# Side-chain edits at the interface of a minibinder and a Bacillota helix-turn-helix protein

The target is a helix-turn-helix domain protein from Bacillota.

Target sequence: MPKKSVRQMFRKYPDVVTIPQVCEMLGVSRNYAYLLVKQGKLIRLDLGRIVRVTKSSVIELKEKSLQKSENSPV

Starting minibinder: SRYERNRKKAKKLIKKAVKKGSKKLKKKAKEYKKNPDDLSDEQSLNLYLGIALEGDEESEEFSLATILDFLRDFSDEEADKLFDKAEEEAEEE

Predicted complex (target, then binder):
């Protein structure tokens, strides 16, 4: 799936998203979303005591996931 | 305030868990990481608490932020029950 297509899908989301928004965008549970952040697969902003994620990292992860699911590695 | 009360309790819980280093809590957190989607609220809190047991300051900070974000919509009574259960479990050896 081309990067442009996923980017347009999420055009209405802000550049910085909340965990509930990540859940909507990726179709995952809150627990799974927090774990993706902890693992570095989603990029958290350095805002101290809150959890906010860059939309670009969500888009990149979704593109990677769709591409890997459709094709075997390489 | 509710945020400040939860923050104090969460910080205390994290420090206690890290100091004890409960093997039971570590084992539960590892299991919950494998299957995070169907966890109860108690199990979810233990998952986030287990992140702090990874031993670095970033993991402790993220554990605190995640617990507070998770509890944002809970009533004081609900949050207190979860804190009490998590504290009991963190003290197990």
């Amino acid at each position: 799936m081309p990067k442009k297509s996923v980017r347009q899908m999420f055009r209405k989301y802000p550049d910085v998203v909340t965990i509930p928004q990540v859940c909507e965008m990726l179709g995952v549970s809150r627990n799974y979303a927090y774990l993706l952040v902890k693992q570095g697969k989603l990029i958290r902003l350095d805002l101290g005591r809150i959890v906010r994620v860059t939309k670009s990292s969500v888009i990149e992860l979704k593109e990677k996931s769709l591409q890997k699911s459709e094709n075997s590695p390489v | 305030s509710r945020y400040e009360r939860n923050r104090k309790k969460a910080k205390k819980l994290i420090k206690k868990a890290v100091k004890k280093g409960s093997k039971k809590l570590k084992k539960k957190a590892k299991e919950y990481k494998k299957n995070p989607d169907d966890l109860s609220d108690e199990q979810s809190l233990n998952l986030y608490l287990g992140i702090a047991l990874e031993g670095d300051e970033e993991s402790e900070e993220f554990s605190l932020a995640t617990i507070l974000d998770f509890l944002r919509d809970f009533s004081d009574e609900e949050a207190d029950k979860l804190f009490d259960k998590a504290e009991e479990e963190a003290e197990e050896e």

All structures and outcomes here are computed, and no experiment has tested them.

## Helix 4 and its surroundings

The first candidate, F62M + A65V + D69N, comes out far behind the starting design in the prediction. In that initial template, binder Phe62 rests against target Val37, Lys38 and Arg44, Ala65 against target Arg49, and Asp69 hydrogen-bonds to target Tyr34. The candidate has no reliable pose, so the cause cannot be localized.

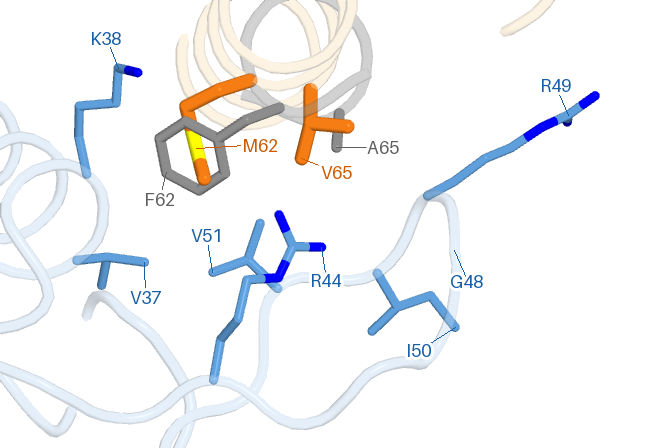
F62M and A65V near target Val37, Lys38, Arg44 and Arg49, with old side chains gray, new ones orange and target residues blue. Dashes in these pictures mark polar contacts in a single prediction; the description keeps to bonds found in a majority of the models.

Y3S + F62L + F70D also falls far behind, again without a dependable pose. It strips the binder of aromatic rings, including Tyr3, which lay against target Arg49, and Phe70, which grazed target Arg30 and Tyr34.

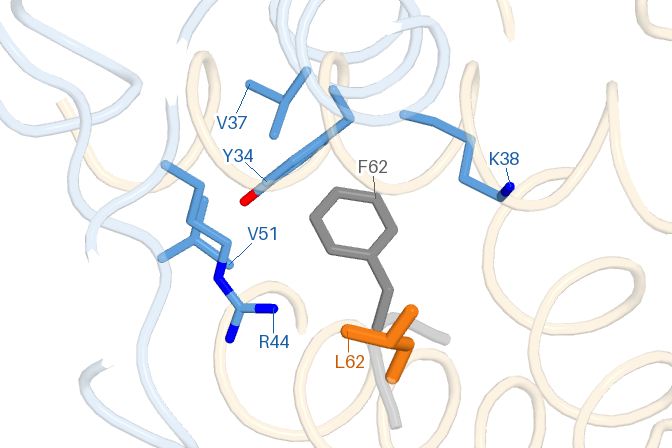
F62L, laid onto the template's pose, near target Val37, Lys38 and Arg44.

E60I comes out ahead in the prediction and becomes the template. Neither glutamate nor isoleucine at this helix 4 position holds a steady target contact, so the contacts leave the gain unexplained.

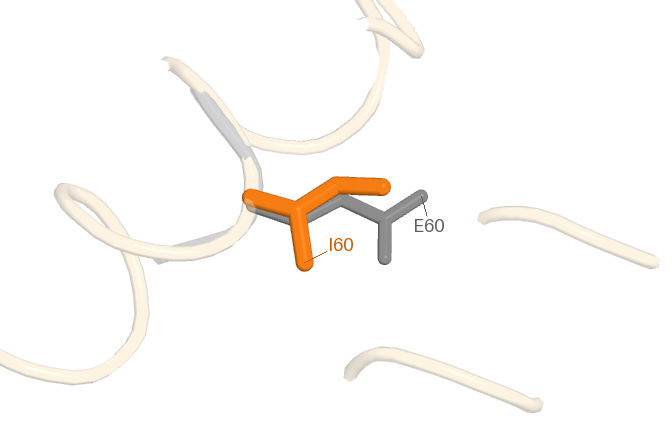
E60I, with no target residue close enough to draw.

Y3R + S44A ends up behind. On helix 1, binder Tyr3 packed against and hydrogen-bonded to target Arg49, whereas arginine, of like charge, keeps no steady contact. On helix 3, alanine lacks the hydroxyl with which binder Ser44 bonded to target Asn31. Either loss could matter.

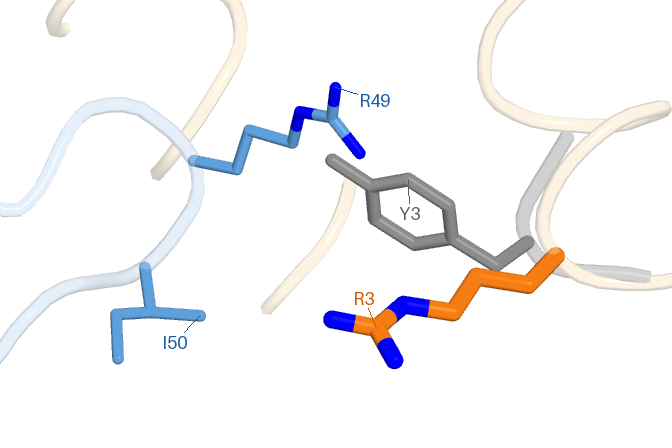
Y3R beside target Arg49 and Ile50.

## The loop and the Phe62 site

The prediction puts L39F + F62L far behind. Binder Phe39, in the loop before helix 3, gains a backbone hydrogen bond to target Asn31, but binder Pro36 loses its own. Binder Leu62 retains target Lys38 and Arg44 while losing Val37 and Val51, suggesting that it fills this site less completely than phenylalanine.

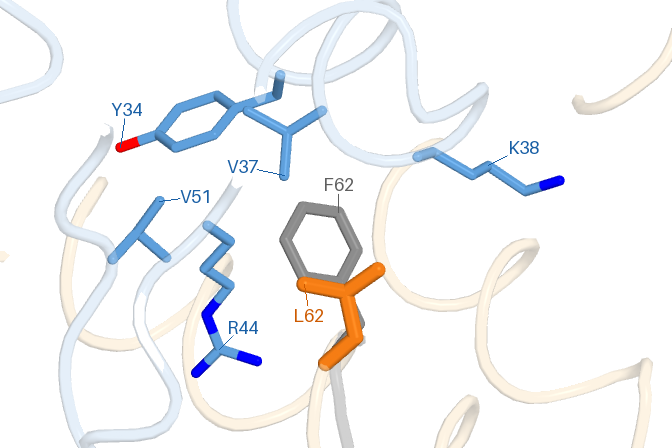
F62L among target Val37, Lys38, Arg44 and Val51.

P36I + L39A likewise trails by a wide margin. Binder Ile36 reproduces proline's contacts with target Asn31, Tyr32 and Leu35, and position 39 still only brushes Asn31. Elsewhere, binder Leu47 leaves target Leu35 and Tyr3 loses its bond to target Arg49. Losing proline's rigidity may contribute, but the contacts offer no clear explanation.

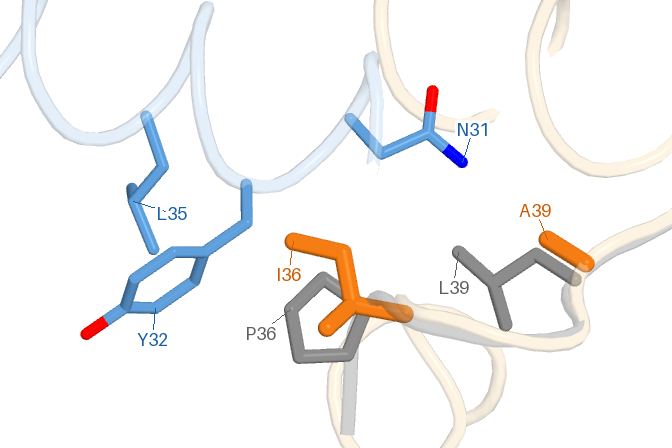
P36I and L39A near target Asn31, Tyr32 and Leu35.

## Charged positions and their neighbours

R7E + K9R moves ahead in the prediction and is carried forward. Neither helix 1 position had a steady contact in the template, and Arg9 still has none. Binder Glu7, however, forms a salt bridge with target Arg49, against which binder Ala65 and Leu68 now pack. The opposite charge plausibly outweighs the loss of Tyr3's hydrogen bond there.

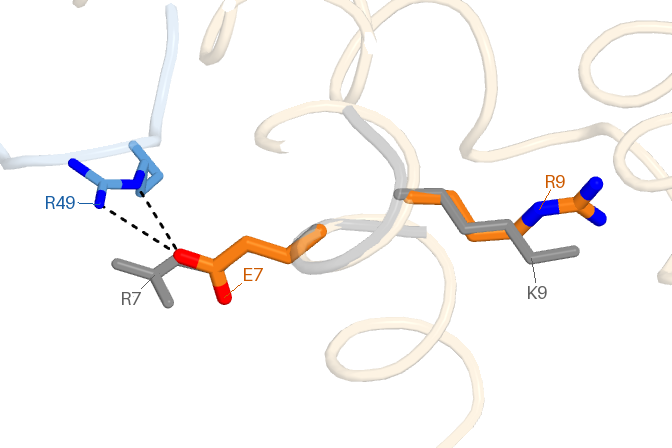
R7E and K9R with target Arg49.

K33D + S44Q + R72Y lands far behind. In the template, binder Lys33 on helix 2 skims target Leu35, Ser44 bonds to target Asn31, and Arg72 on helix 4 sits near the like-charged target Arg52. Glutamine may be too long for serine's place, but no trustworthy pose emerges to check this.

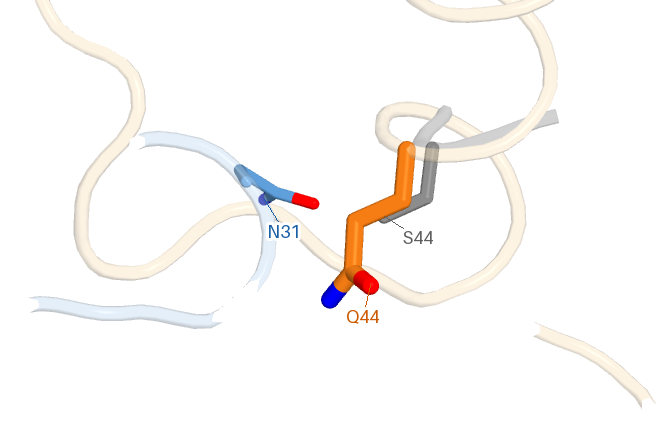
S44Q beside target Asn31.

With K11S + E61L + D69R, the prediction drops far behind the template. Serine removes binder Lys11's positive charge from beside target Arg49, but leucine forfeits binder Glu61's salt bridge to target Arg44. Binder Asp69 had made a salt bridge and backbone hydrogen bond with target Arg30, bonded to Tyr34 and packed against Tyr34 and Val51. Arginine merely grazes target Pro20 and Tyr34, probably a poor match for this positive neighbourhood.

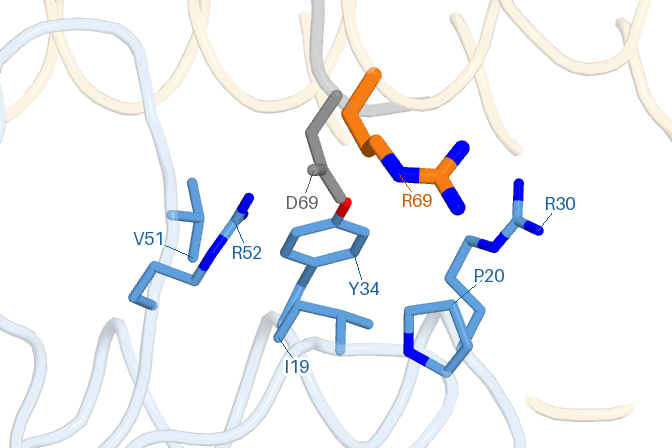
D69R near target Pro20, Arg30, Tyr34 and Val51.

A65G + L68M + D69M finishes far behind as well. Binder Gly65 and Met68 largely give up the packing on target Arg49, and glycine may loosen helix 4. Uncharged Met69 cannot replace aspartate's polar bonds, and binder Asp73 pairs with target Arg30 instead.

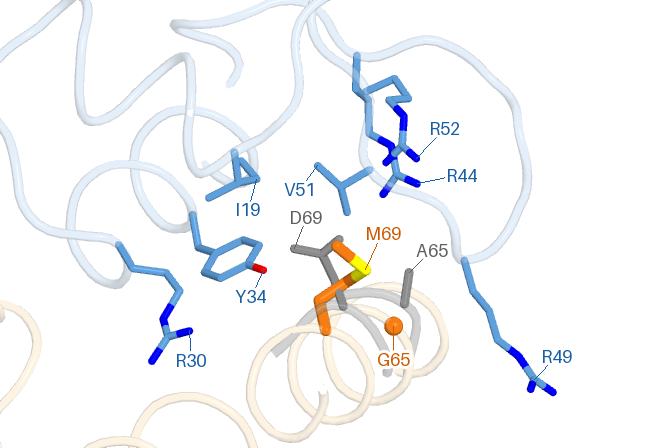
D69M and A65G near target Arg30, Tyr34 and Arg49.

E7A + K11E + E54D comes out ahead in the prediction and takes over as template. The salt bridge to target Arg49 passes from binder position 7 to 11, a helical turn along, where it replaces a like-charge encounter. That exchange is a likely benefit, though it is not isolated. On helix 3, the shorter binder Asp54 keeps the bridge to target Lys38. Binder Phe62 regains target Val51, while Glu61's bridge to target Arg44 disappears.

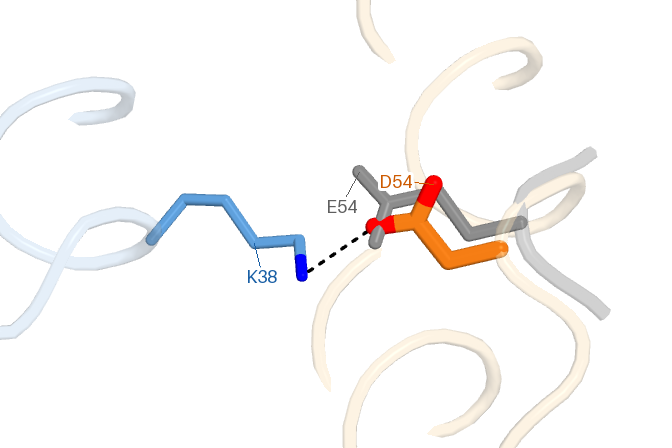
E54D beside target Lys38.

## Around target Asn31 and Tyr34

Y48Q + F70Q falls behind in the prediction. On helix 3, binder Tyr48 hydrogen-bonded to target Asn31 and packed against both Asn31 and Tyr34; glutamine keeps only the Tyr34 contact. Binder Gln70 bonds to Asn31 and packs on Tyr34 but loses Phe70's backbone bond to that tyrosine. The new contacts apparently do not replace what the rings provided.

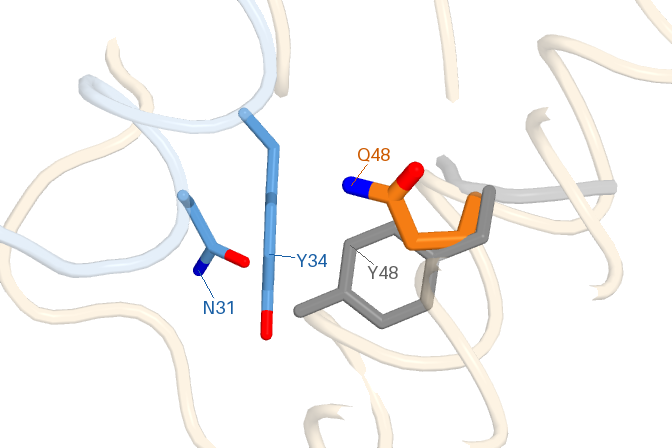
Y48Q beside target Asn31 and Tyr34.

D69E, on its own, comes out behind. Binder Glu69 keeps the charge and the hydrogen bond to target Tyr34, yet loses the bonds to target Arg30 and the packing on Tyr34 and Val51. Binder Phe70's backbone bond also goes. Charge alone is therefore insufficient, and aspartate's shorter reach seems to matter.

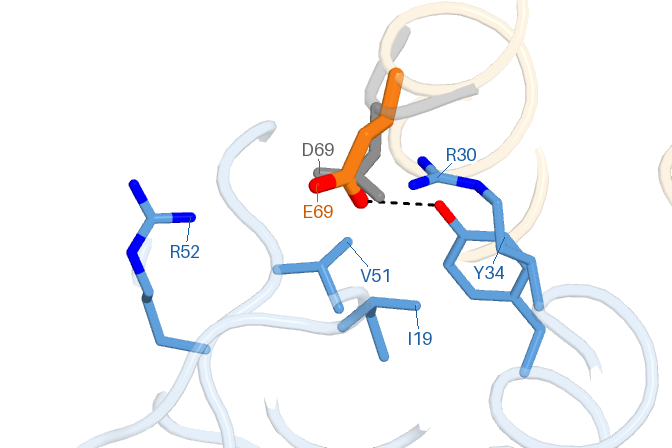
D69E among target Arg30, Tyr34 and Val51.

I51F + R72N draws about level with the template, which stays. On helix 3, binder Phe51 adds target Tyr34 and Leu35 to isoleucine's contact with Lys38, and Asn72 removes a positive charge near target Arg30. Both look helpful, but the loss of binder Phe70's backbone bond may offset them.

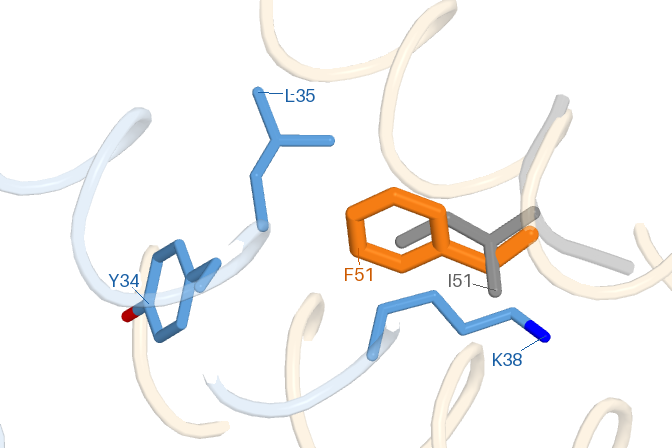
I51F against target Tyr34, Leu35 and Lys38.

The prediction leaves E11D + I51Y + D69N far behind. Binder Tyr51 adds packing on target Leu35, but Asp11, probably too short, loses the bridge to target Arg49. Binder Asn69 has aspartate's size without its charge and holds only the bond to target Tyr34, releasing Arg30.

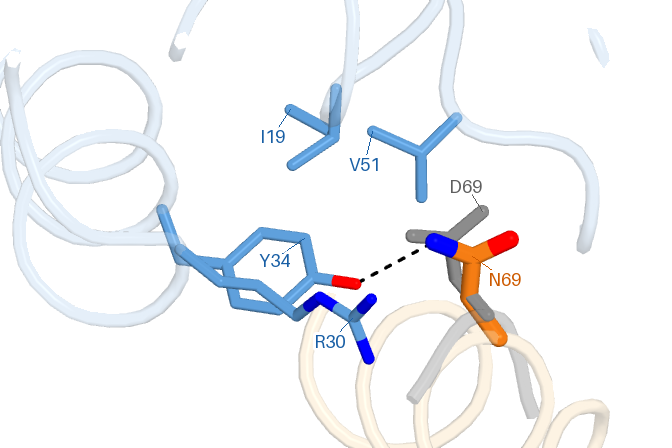
D69N near target Arg30, Tyr34 and Val51.

## Asp37 and the target's Ser29 loop

D37Q + A65S + D69T comes out far behind. It replaces binder Asp37, a loop residue hydrogen-bonded to target Ser29, puts a hydroxyl where Ala65 packed on target Arg49, and removes the charge facing target Arg30. With no credible pose, these effects cannot be separated.

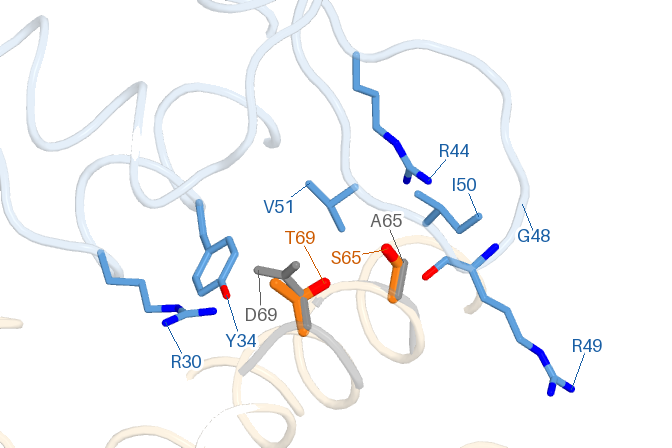
D69T and A65S, laid onto the template's pose, near target Arg30, Tyr34 and Arg49.

E11K + D37Y + D54E sits far behind in the prediction. Binder Lys11 again faces target Arg49 with like charge, while Glu54 preserves the bridge to target Lys38. Binder Tyr37 spreads over target Val28, Ser29 and Tyr32 but loses aspartate's hydrogen bond, although binder Pro36 gains a backbone bond to Ser29. The added packing seemingly fails to compensate for the lost polar pairings.

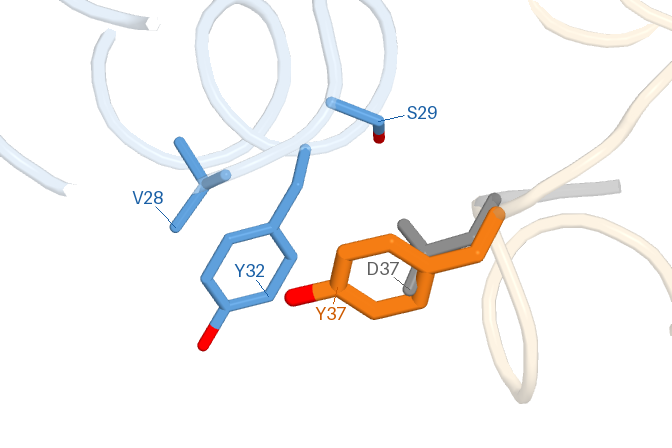
D37Y against target Val28, Ser29 and Tyr32.

## The resulting interface

The best design is the template produced by E7A + K11E + E54D. Relative to the start it carries R7A + K9R + K11E + E54D + E60I, and it comes out far ahead, with a confidently predicted interface.

Final sequence: SRYERNAKRAEKLIKKAVKKGSKKLKKKAKEYKKNPDDLSDEQSLNLYLGIALDGDEESIEFSLATILDFLRDFSDEEADKLFDKAEEEAEEE

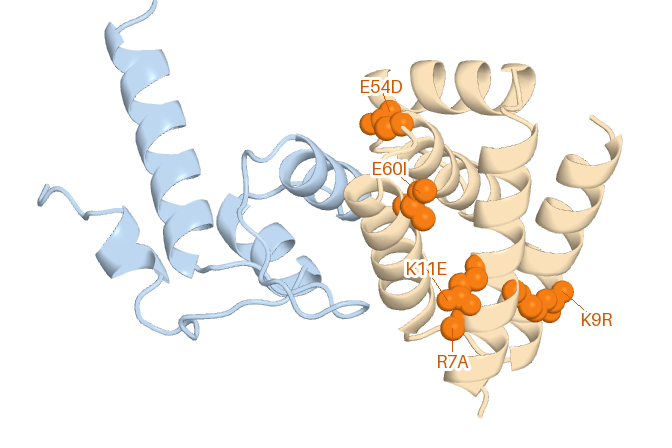
The final complex, with the target pale blue, the binder pale orange and side chains that differ from the start as orange spheres.

The predictions favor acidic side chains placed precisely against the target's positive residues. The clearest case is binder Asp69, which links target Arg30 and Tyr34 and which even glutamate does not match. Target Arg49 is best served by a helix 1 glutamate, at position 11 in the best design, alongside nonpolar packing from binder Leu64, Ala65 and Leu68. Target Lys38 pairs with either acid at binder position 54 and hydrogen-bonds to binder Ser59.

The favored designs also keep binder Phe62 against target Val37, Lys38, Arg44 and Val51, and binder Tyr48, Thr66 and Phe70 around target Tyr34. Binder Pro36, Ser44 and Tyr48 hydrogen-bond to target Asn31, and binder Asp37 to target Ser29. These preferences are less certain, because the positions were edited only in combination or not at all.

The predictions argue against positive charge at binder positions 11 and 69, shortening Glu11, replacing Asp69 or shrinking Phe62. Extra bulk, as at binder positions 37 and 51, shows no predicted benefit in candidates that also give up polar bonds.